Designing a nanobody against Companilactobacillus TatB

Our starting design is a nanobody, a single antibody domain of 113 residues, and the model cannot say with any confidence where it sits on its target. That target is the preprotein translocase subunit TatB from Companilactobacillus sp., or possibly one domain of it. All the structures and binding effects you will see are computed, so experiments might tell a different story.

Here is the target: MAYDVLLTSTEMGSGDKALTENLMLAFIHTLTERKEKPENLVMYGLGVKLAKKNAESLNDLKALADSGVNVLSCGICTDYYEMGDQIGVGGITTMPEVVDILASDNTLVHP

And here is the starting binder: DVQLVESGGGLVQPGGSLRLSCAASESIFKGNTMAWYRQGPGEQRELVAVIRVNGKAKYADSVKGRFTISRDNAKNMVYLLMSNLRPEDTAVYYCNRYGDEPWGQGTQVTVSS

Backbone model:
Amino acid sequence: MAYDVLLTSTEMGSGDKALTENLMLAFIHTLTERKEKPENLVMYGLGVKLAKKNAESLNDLKALADSGVNVLSCGICTDYYEMGDQIGVGGITTMPEVVDILASDNTLVHP
Amino acid sequence: DVQLVESGGGLVQPGGSLRLSCAASESIFKGNTMAWYRQGPGEQRELVAVIRVNGKAKYADSVKGRFTISRDNAKNMVYLLMSNLRPEDTAVYYCNRYGDEPWGQGTQVTVSS
Repeated sequence: MAYDVLLTSTEMGSGDKALTENLMLAFIHTLTERKEKPENLVMYGLGVKLAKKNAESLNDLKALADSGVNVLSCGICTDYYEMGDQIGVGGITTMPEVVDILASDNTLVHP
Repeated sequence: DVQLVESGGGLVQPGGSLRLSCAASESIFKGNTMAWYRQGPGEQRELVAVIRVNGKAKYADSVKGRFTISRDNAKNMVYLLMSNLRPEDTAVYYCNRYGDEPWGQGTQVTVSS
């Protein structure tokens, strides 16, 4: 079954930052181990920081991209944070594309 | 400053073929999903095809099997090969960064006997 992943933060859930950041890293790594990969993995807000060249999540996001996952960082967000040249994986997306993905028939996983 | 230039449109008979080209500035093209849209008389602009940075493509149902989108990342070019054209394909075709500003002038495709 086709599904998409939406990451809006560097943290999975609420709680102590050290815990929730480790949960997000574990979530992304676990996606790399699944047989059935997401079609799109979209990051916006603070989530775009997960794709930085120096991010702990970078290698797992690269593994997802190499397996065919469409890894996308919000262009509005990377412009705001002045980090477009610091994105180390995937492509830049636009709000029309984000809305089309979010409104699609794919199951949306938002951790 | 010219950021998007579509070309290759024209008048063609039903069943015919055309190849559209799009030259984009680096700032629009690099790292972005690119798309072709079309707008028929009195209609809203509609998505026809998209092509991701890695070359993967998706198509509107109305054109699947007849149109092929491609990109040349070294030249900042996007293409649309249109085959088996029908009168319903008559429209102004626009190349674009998946629905975002800016838009080009478009190129007219007219399918008529």

Residues are numbered sequentially along each chain, with no antibody numbering scheme. Each variant changes the best binder so far, which I call the reference, and is compared with it.

Variant 1. With K30R and G31L, both in the CDR1 loop, the binder is predicted to bind more avidly. It now has a definite pose. Binder R30 forms a salt bridge with target D85 and a hydrogen bond to the backbone of target G84. Binder L31 nestles against target I87 and I92, and its backbone hydrogen-bonds to that of I92. Leucine plausibly supplies a greasy surface that glycine lacks, but the changes arrive together, so neither gets sole credit. This becomes the reference.

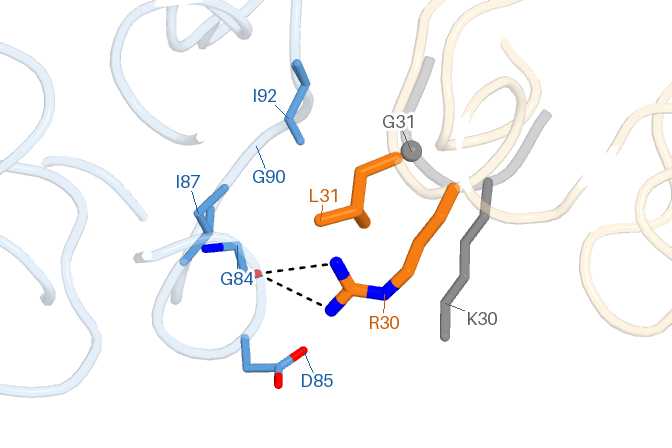
K30R and G31L near target G84, D85, I87 and I92, with old side chains in gray, new ones in orange and target residues in blue. In every panel, a dashed line is a polar contact in that particular model; the discussion ignores those that don't recur across predictions.

Variant 2. From what the model says, Y98Q in CDR3 likely weakens binding a great deal. In the reference, binder Y98 rests against target P96 and E97, hydrogen-bonds to target D100, and reaches target T94 through a backbone hydrogen bond. With glutamine, the pose becomes uncertain. Glutamine can make hydrogen bonds too, so the broad ring may be what is missed. We keep tyrosine.

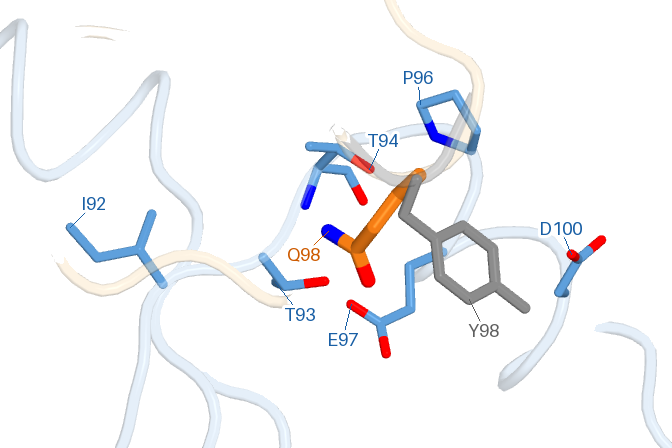
Y98Q laid onto the earlier design's pose, near target T94, P96, E97 and D100.

Variant 3. If you make L31I and N32S in CDR1, predicted binding drops sharply. Binder L31 and N32 both lean on target I92, and the variant has no reliable placement. Isoleucine branches closer to the backbone than leucine, and serine is shorter than asparagine, so either could spoil the fit. Neither is kept.

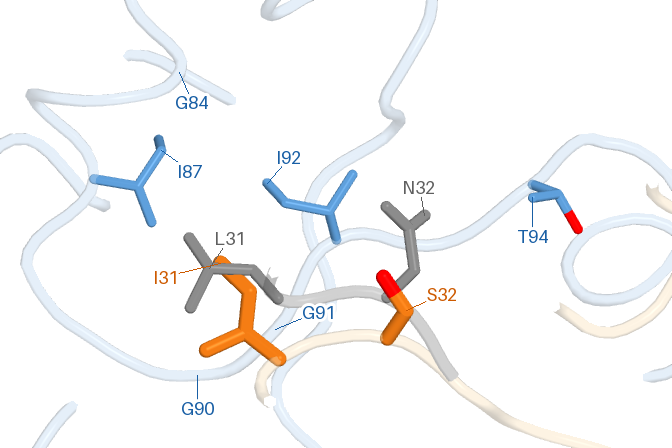
L31I and N32S near target I87, G91, I92 and T94.

Variant 4. For N32I in CDR1 with K56S in CDR2, the computed effect on binding is strongly unfavorable. Before the changes, binder N32 touches target I92, while binder K56 only grazes target G68. Afterward, the model cannot settle on an arrangement. The closer contact makes position 32 my first suspect, though this pair cannot prove it. The reference stands.

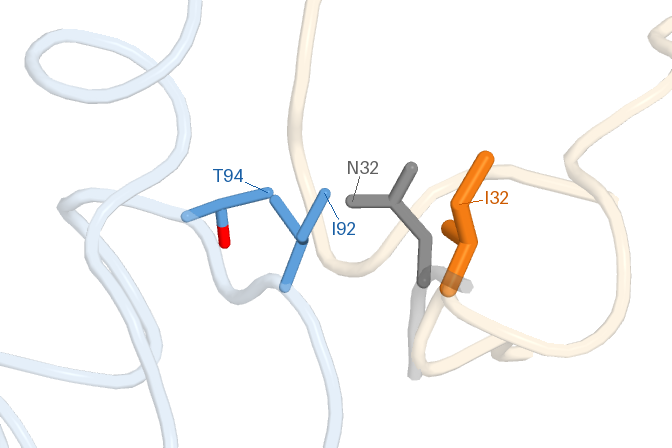
N32I beside target I92 and T94.

Variant 5. Following R52L in CDR2 and Y98G in CDR3, the complex shows badly impaired binding in the model. Binder R52 lies against target N70 in the reference, and binder Y98 covers target P96 and E97. The variant has no dependable pose. Removing the whole tyrosine side chain could be reason enough, so we learn little about leucine at 52. We drop both changes.

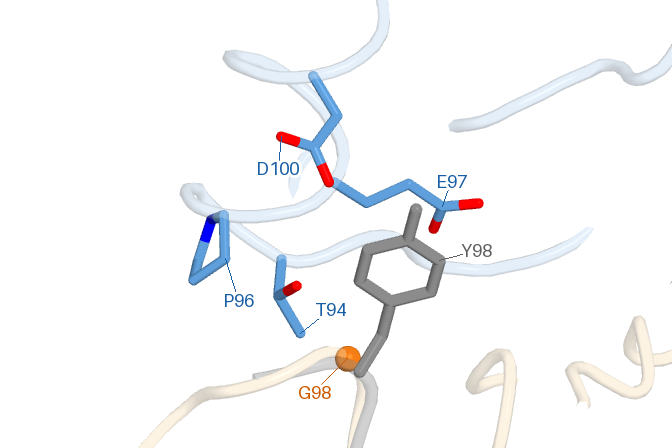
Y98G laid onto the earlier design's pose, near target T94, P96, E97 and D100.

Variant 6. In terms of predicted binding, R30L in CDR1 with D100T in CDR3 is a long step backward. Leucine cannot reproduce the salt bridge from binder R30 to target D85, or its hydrogen bond to target G84. Threonine, meanwhile, replaces the binder's own D100, which sits against target T94. The pose is no longer clear, and either change could be responsible. Neither goes forward.

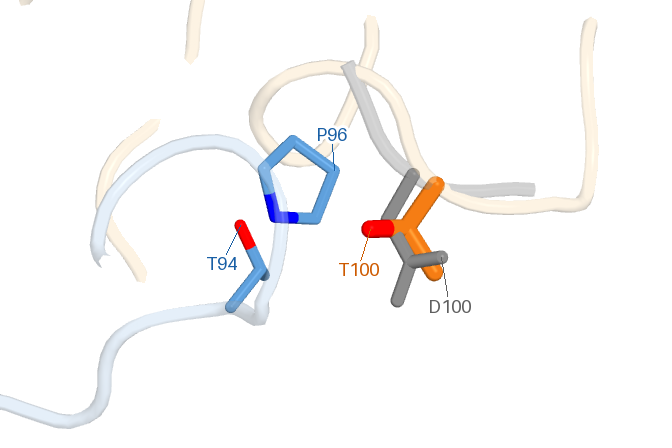
Binder D100T near target T94 and P96.

Variant 7. With R97L in CDR3, the binder is expected to bind far less avidly. Binder R97 presses against target T94, and with leucine the model loses track of the pose. A hydrophobic substitute is evidently not enough. Perhaps arginine's reach or charge helps shape the loop, but that one contact does not tell us. Arginine stays.

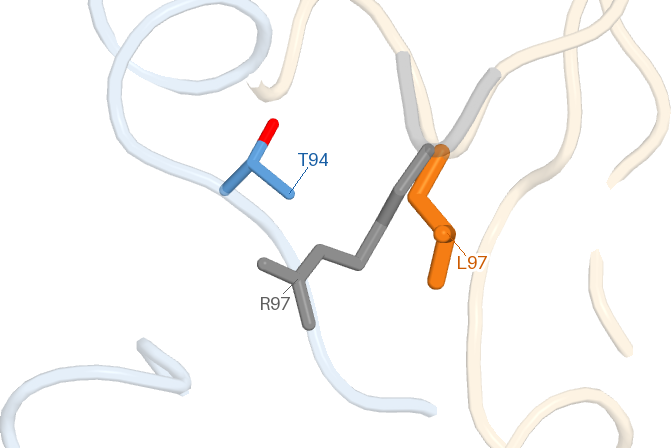
R97L beside target T94.

Variant 8. The model suggests that Y98H greatly diminishes binding. Histidine offers both a ring and hydrogen-bonding groups, yet the variant finds no convincing position. Its smaller ring may be unable to cover target P96 and E97 while also reaching target D100, as tyrosine does. The reference is unchanged.

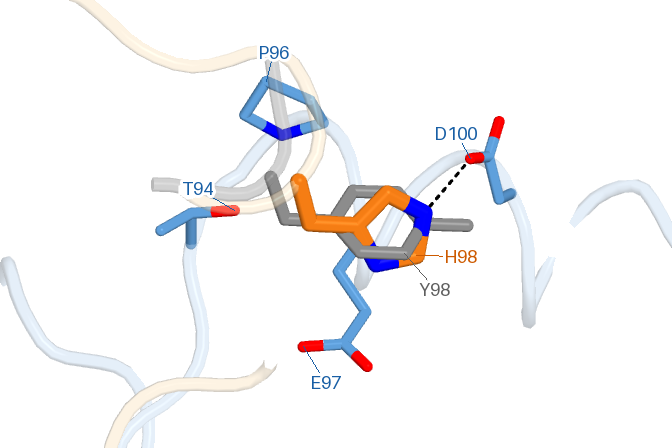
Y98H near target T94, P96, E97 and D100.

Variant 9. If you make R52S in CDR2, predicted binding goes up a lot. Where arginine leans on target N70, serine only brushes it. The gains appear next door: binder V53 now meets target G91, and binder K56 hydrogen-bonds to the backbone of target G68. My reading is that removing a bulky side chain lets the loop settle against the target. This is our new reference.

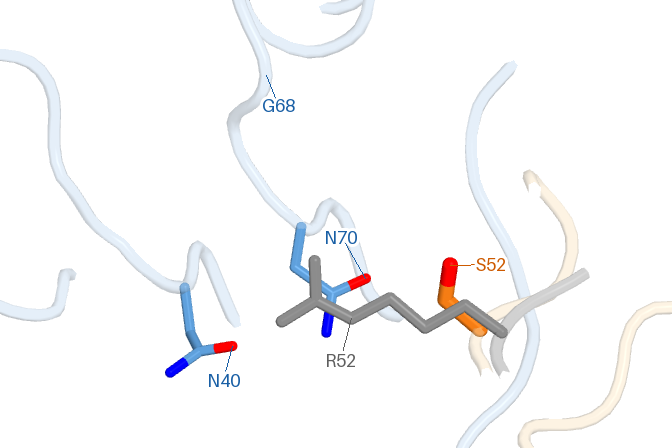
R52S near target N40, G68 and N70.

Variant 10. For R97G with G99S, both in CDR3, the predicted effect is highly unfavorable. A pose survives, but glycine at 97 keeps only a faint touch on target T94. Serine at 99 skims target T94 and P96, where glycine skimmed just P96. Elsewhere, binder D100 loses target T94, binder N32 loses target I92, and the backbone hydrogen bond between binder T33 and target I92 disappears. Disturbing CDR3 thus seems to loosen CDR1 too. We discard the pair.

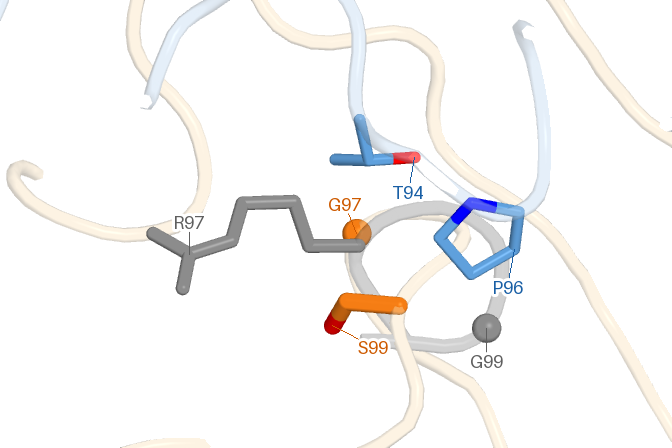
R97G and G99S near target T94 and P96.

Variant 11. Following Y98L, the complex shows much poorer binding in the model. In the current reference, the binder's tyrosine lies across target P96, E97 and D100, still hydrogen-bonding to the last. With leucine, the placement is unresolved. Greasy bulk without a flat ring or a polar tip appears insufficient, and we retain Y98.

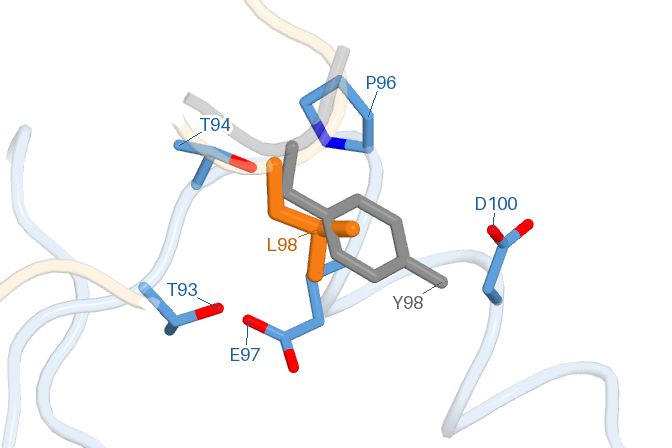
Y98L laid onto the earlier design's pose, near target T94, P96, E97 and D100.

Variant 12. As for Y98G on its own, predicted binding falls far behind the reference. Glycine could in principle keep the backbone hydrogen bond to target T94, but it offers no side chain to target P96, E97 or D100. No trustworthy pose emerges, which suggests that the backbone bond cannot hold this spot alone. Tyrosine remains.

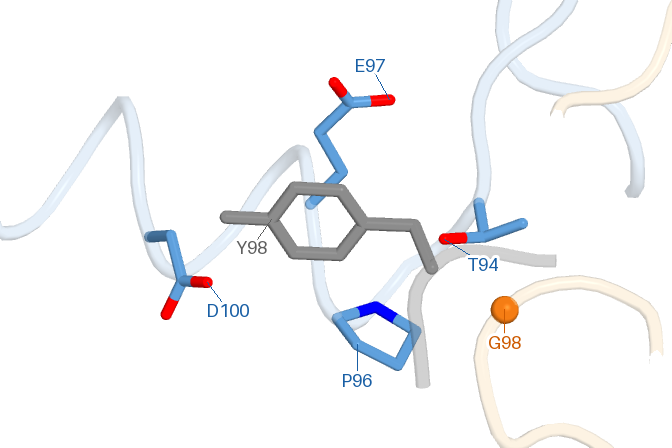
Y98G near target T94, P96, E97 and D100.

Variant 13. With R97S and G99M in CDR3, the modelled binder may well bind much less avidly. Binder R97's contact with target T94 and binder G99's light touch on target P96 give way to an uncertain pose. Serine may be too short, or methionine too large for a place that glycine occupies, and we cannot separate the two. Both are set aside.

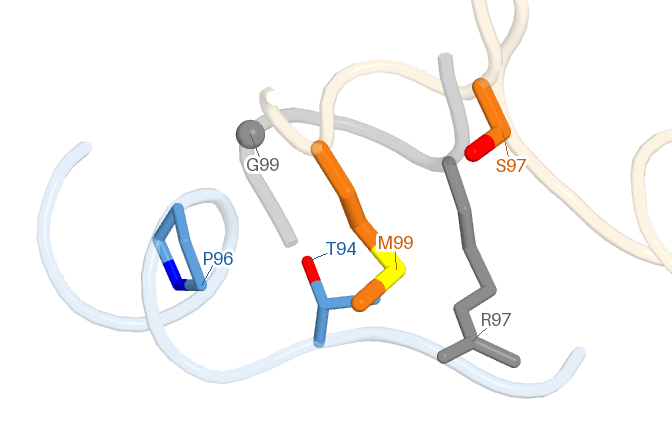
R97S and G99M near target T94 and P96.

Variant 14. According to the model, D100H in the binder's CDR3 likely reduces binding severely. The aspartate sits against target T94, and with histidine the binder has no well-defined position. Its small size or negative charge may matter, although the contact alone does not explain so large a loss. We keep aspartate.

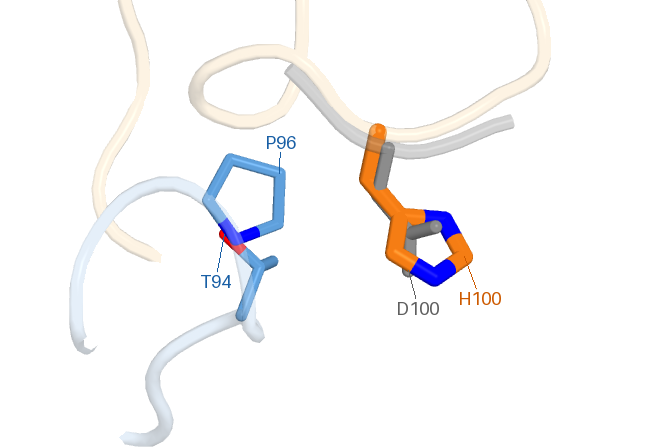
Binder D100H near target T94 and P96.

Variant 15. If you make K56Y in CDR2, computed binding goes up. The binder gives up lysine's hydrogen bond to the backbone of target G68. In exchange, tyrosine lies against target E39 and N70 and hydrogen-bonds to E39. A broad ring with a polar tip seems well suited to this polar surface. This variant becomes the reference.

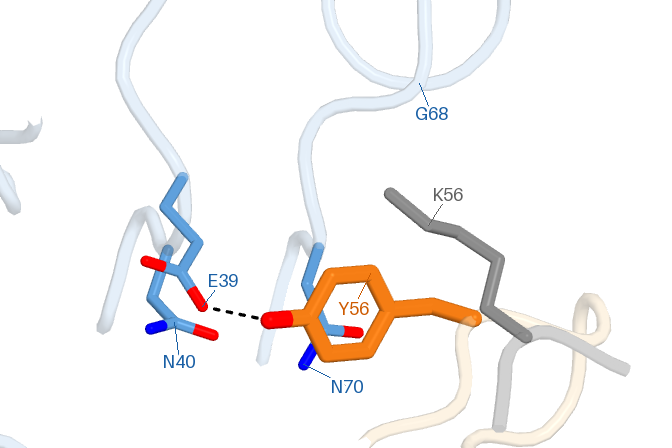
K56Y near target E39, N40, G68 and N70.

Variant 16. For Y56S, the predicted effect on binding is unfavorable. The tyrosine's contacts with target E39 and N70 vanish, and serine makes no lasting contact of its own. Both residues carry a hydroxyl, so the ring's reach and surface probably make the difference. We stay with Y56.

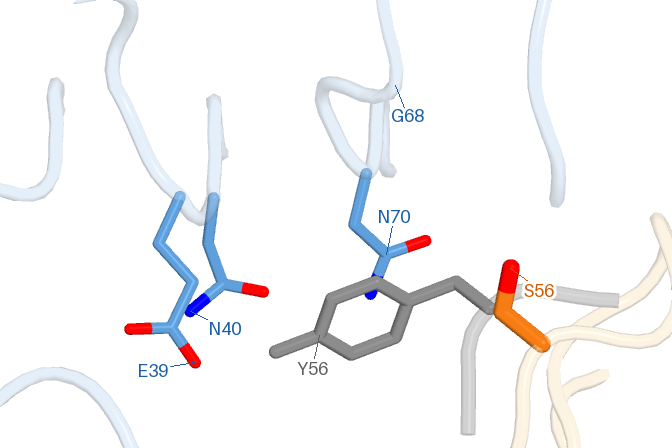
Y56S near target E39, N40, G68 and N70.

Variant 17. Following N32F in CDR1 and Y98R in CDR3, the complex shows greatly impaired binding in the model. Binder N32 had rested on target I92, and binder Y98 on target P96, E97 and D100; now the pose is in doubt. Arginine might look a natural partner for those two acidic residues, but it cannot copy tyrosine's shape, and phenylalanine may crowd position 32. We cannot divide the blame, and neither change is kept.

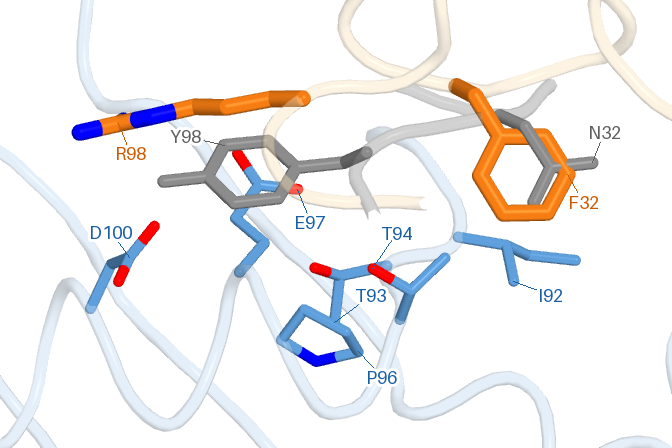
N32F and Y98R near target I92, T94, P96, E97 and D100.

The best design overall is therefore variant 15, carrying K30R, G31L, R52S and K56Y. It is predicted to bind far better than the start, and the model is confident of its interface.

Here is its sequence: DVQLVESGGGLVQPGGSLRLSCAASESIFRLNTMAWYRQGPGEQRELVAVISVNGYAKYADSVKGRFTISRDNAKNMVYLLMSNLRPEDTAVYYCNRYGDEPWGQGTQVTVSS

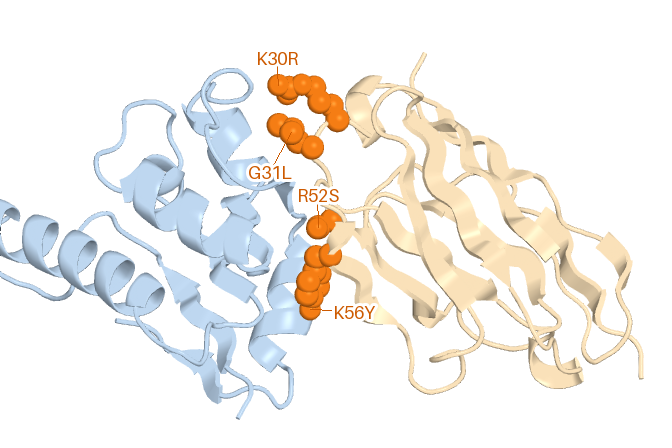
The whole final complex, with the target in pale blue, the binder in pale orange and the side chains that differ from the start as orange spheres.

So what does this target want? In CDR1, the predictions favor backbone pairing with target I92 through binder L31 and T33, with L31 and N32 resting against that isoleucine and T33 also hydrogen-bonding to target E97. R30 comes in alongside L31, but its early salt bridge is not among the final contacts, so its own value is uncertain.

In CDR2, they favor a small residue at 52 and a large, polar-tipped ring at 56. In the final complex, binder S52 hydrogen-bonds to target N70, binder Y56 engages target E39 and N70, and binder K58 forms a salt bridge with E39. Arginine at 52 and lysine or serine at 56 fare worse.

In CDR3, they favor tyrosine at 98, against the helical target residues P96, E97 and D100, with binder R97 and D100 against target T94. Avoid glutamine, histidine, leucine or glycine at 98, leucine at 97 and histidine at 100, since each alone is predicted to cost a great deal of binding. Replacements for binder N32 and G99 appear only in pairs, all of which fare badly, so the predictions cautiously favor leaving those two as they are.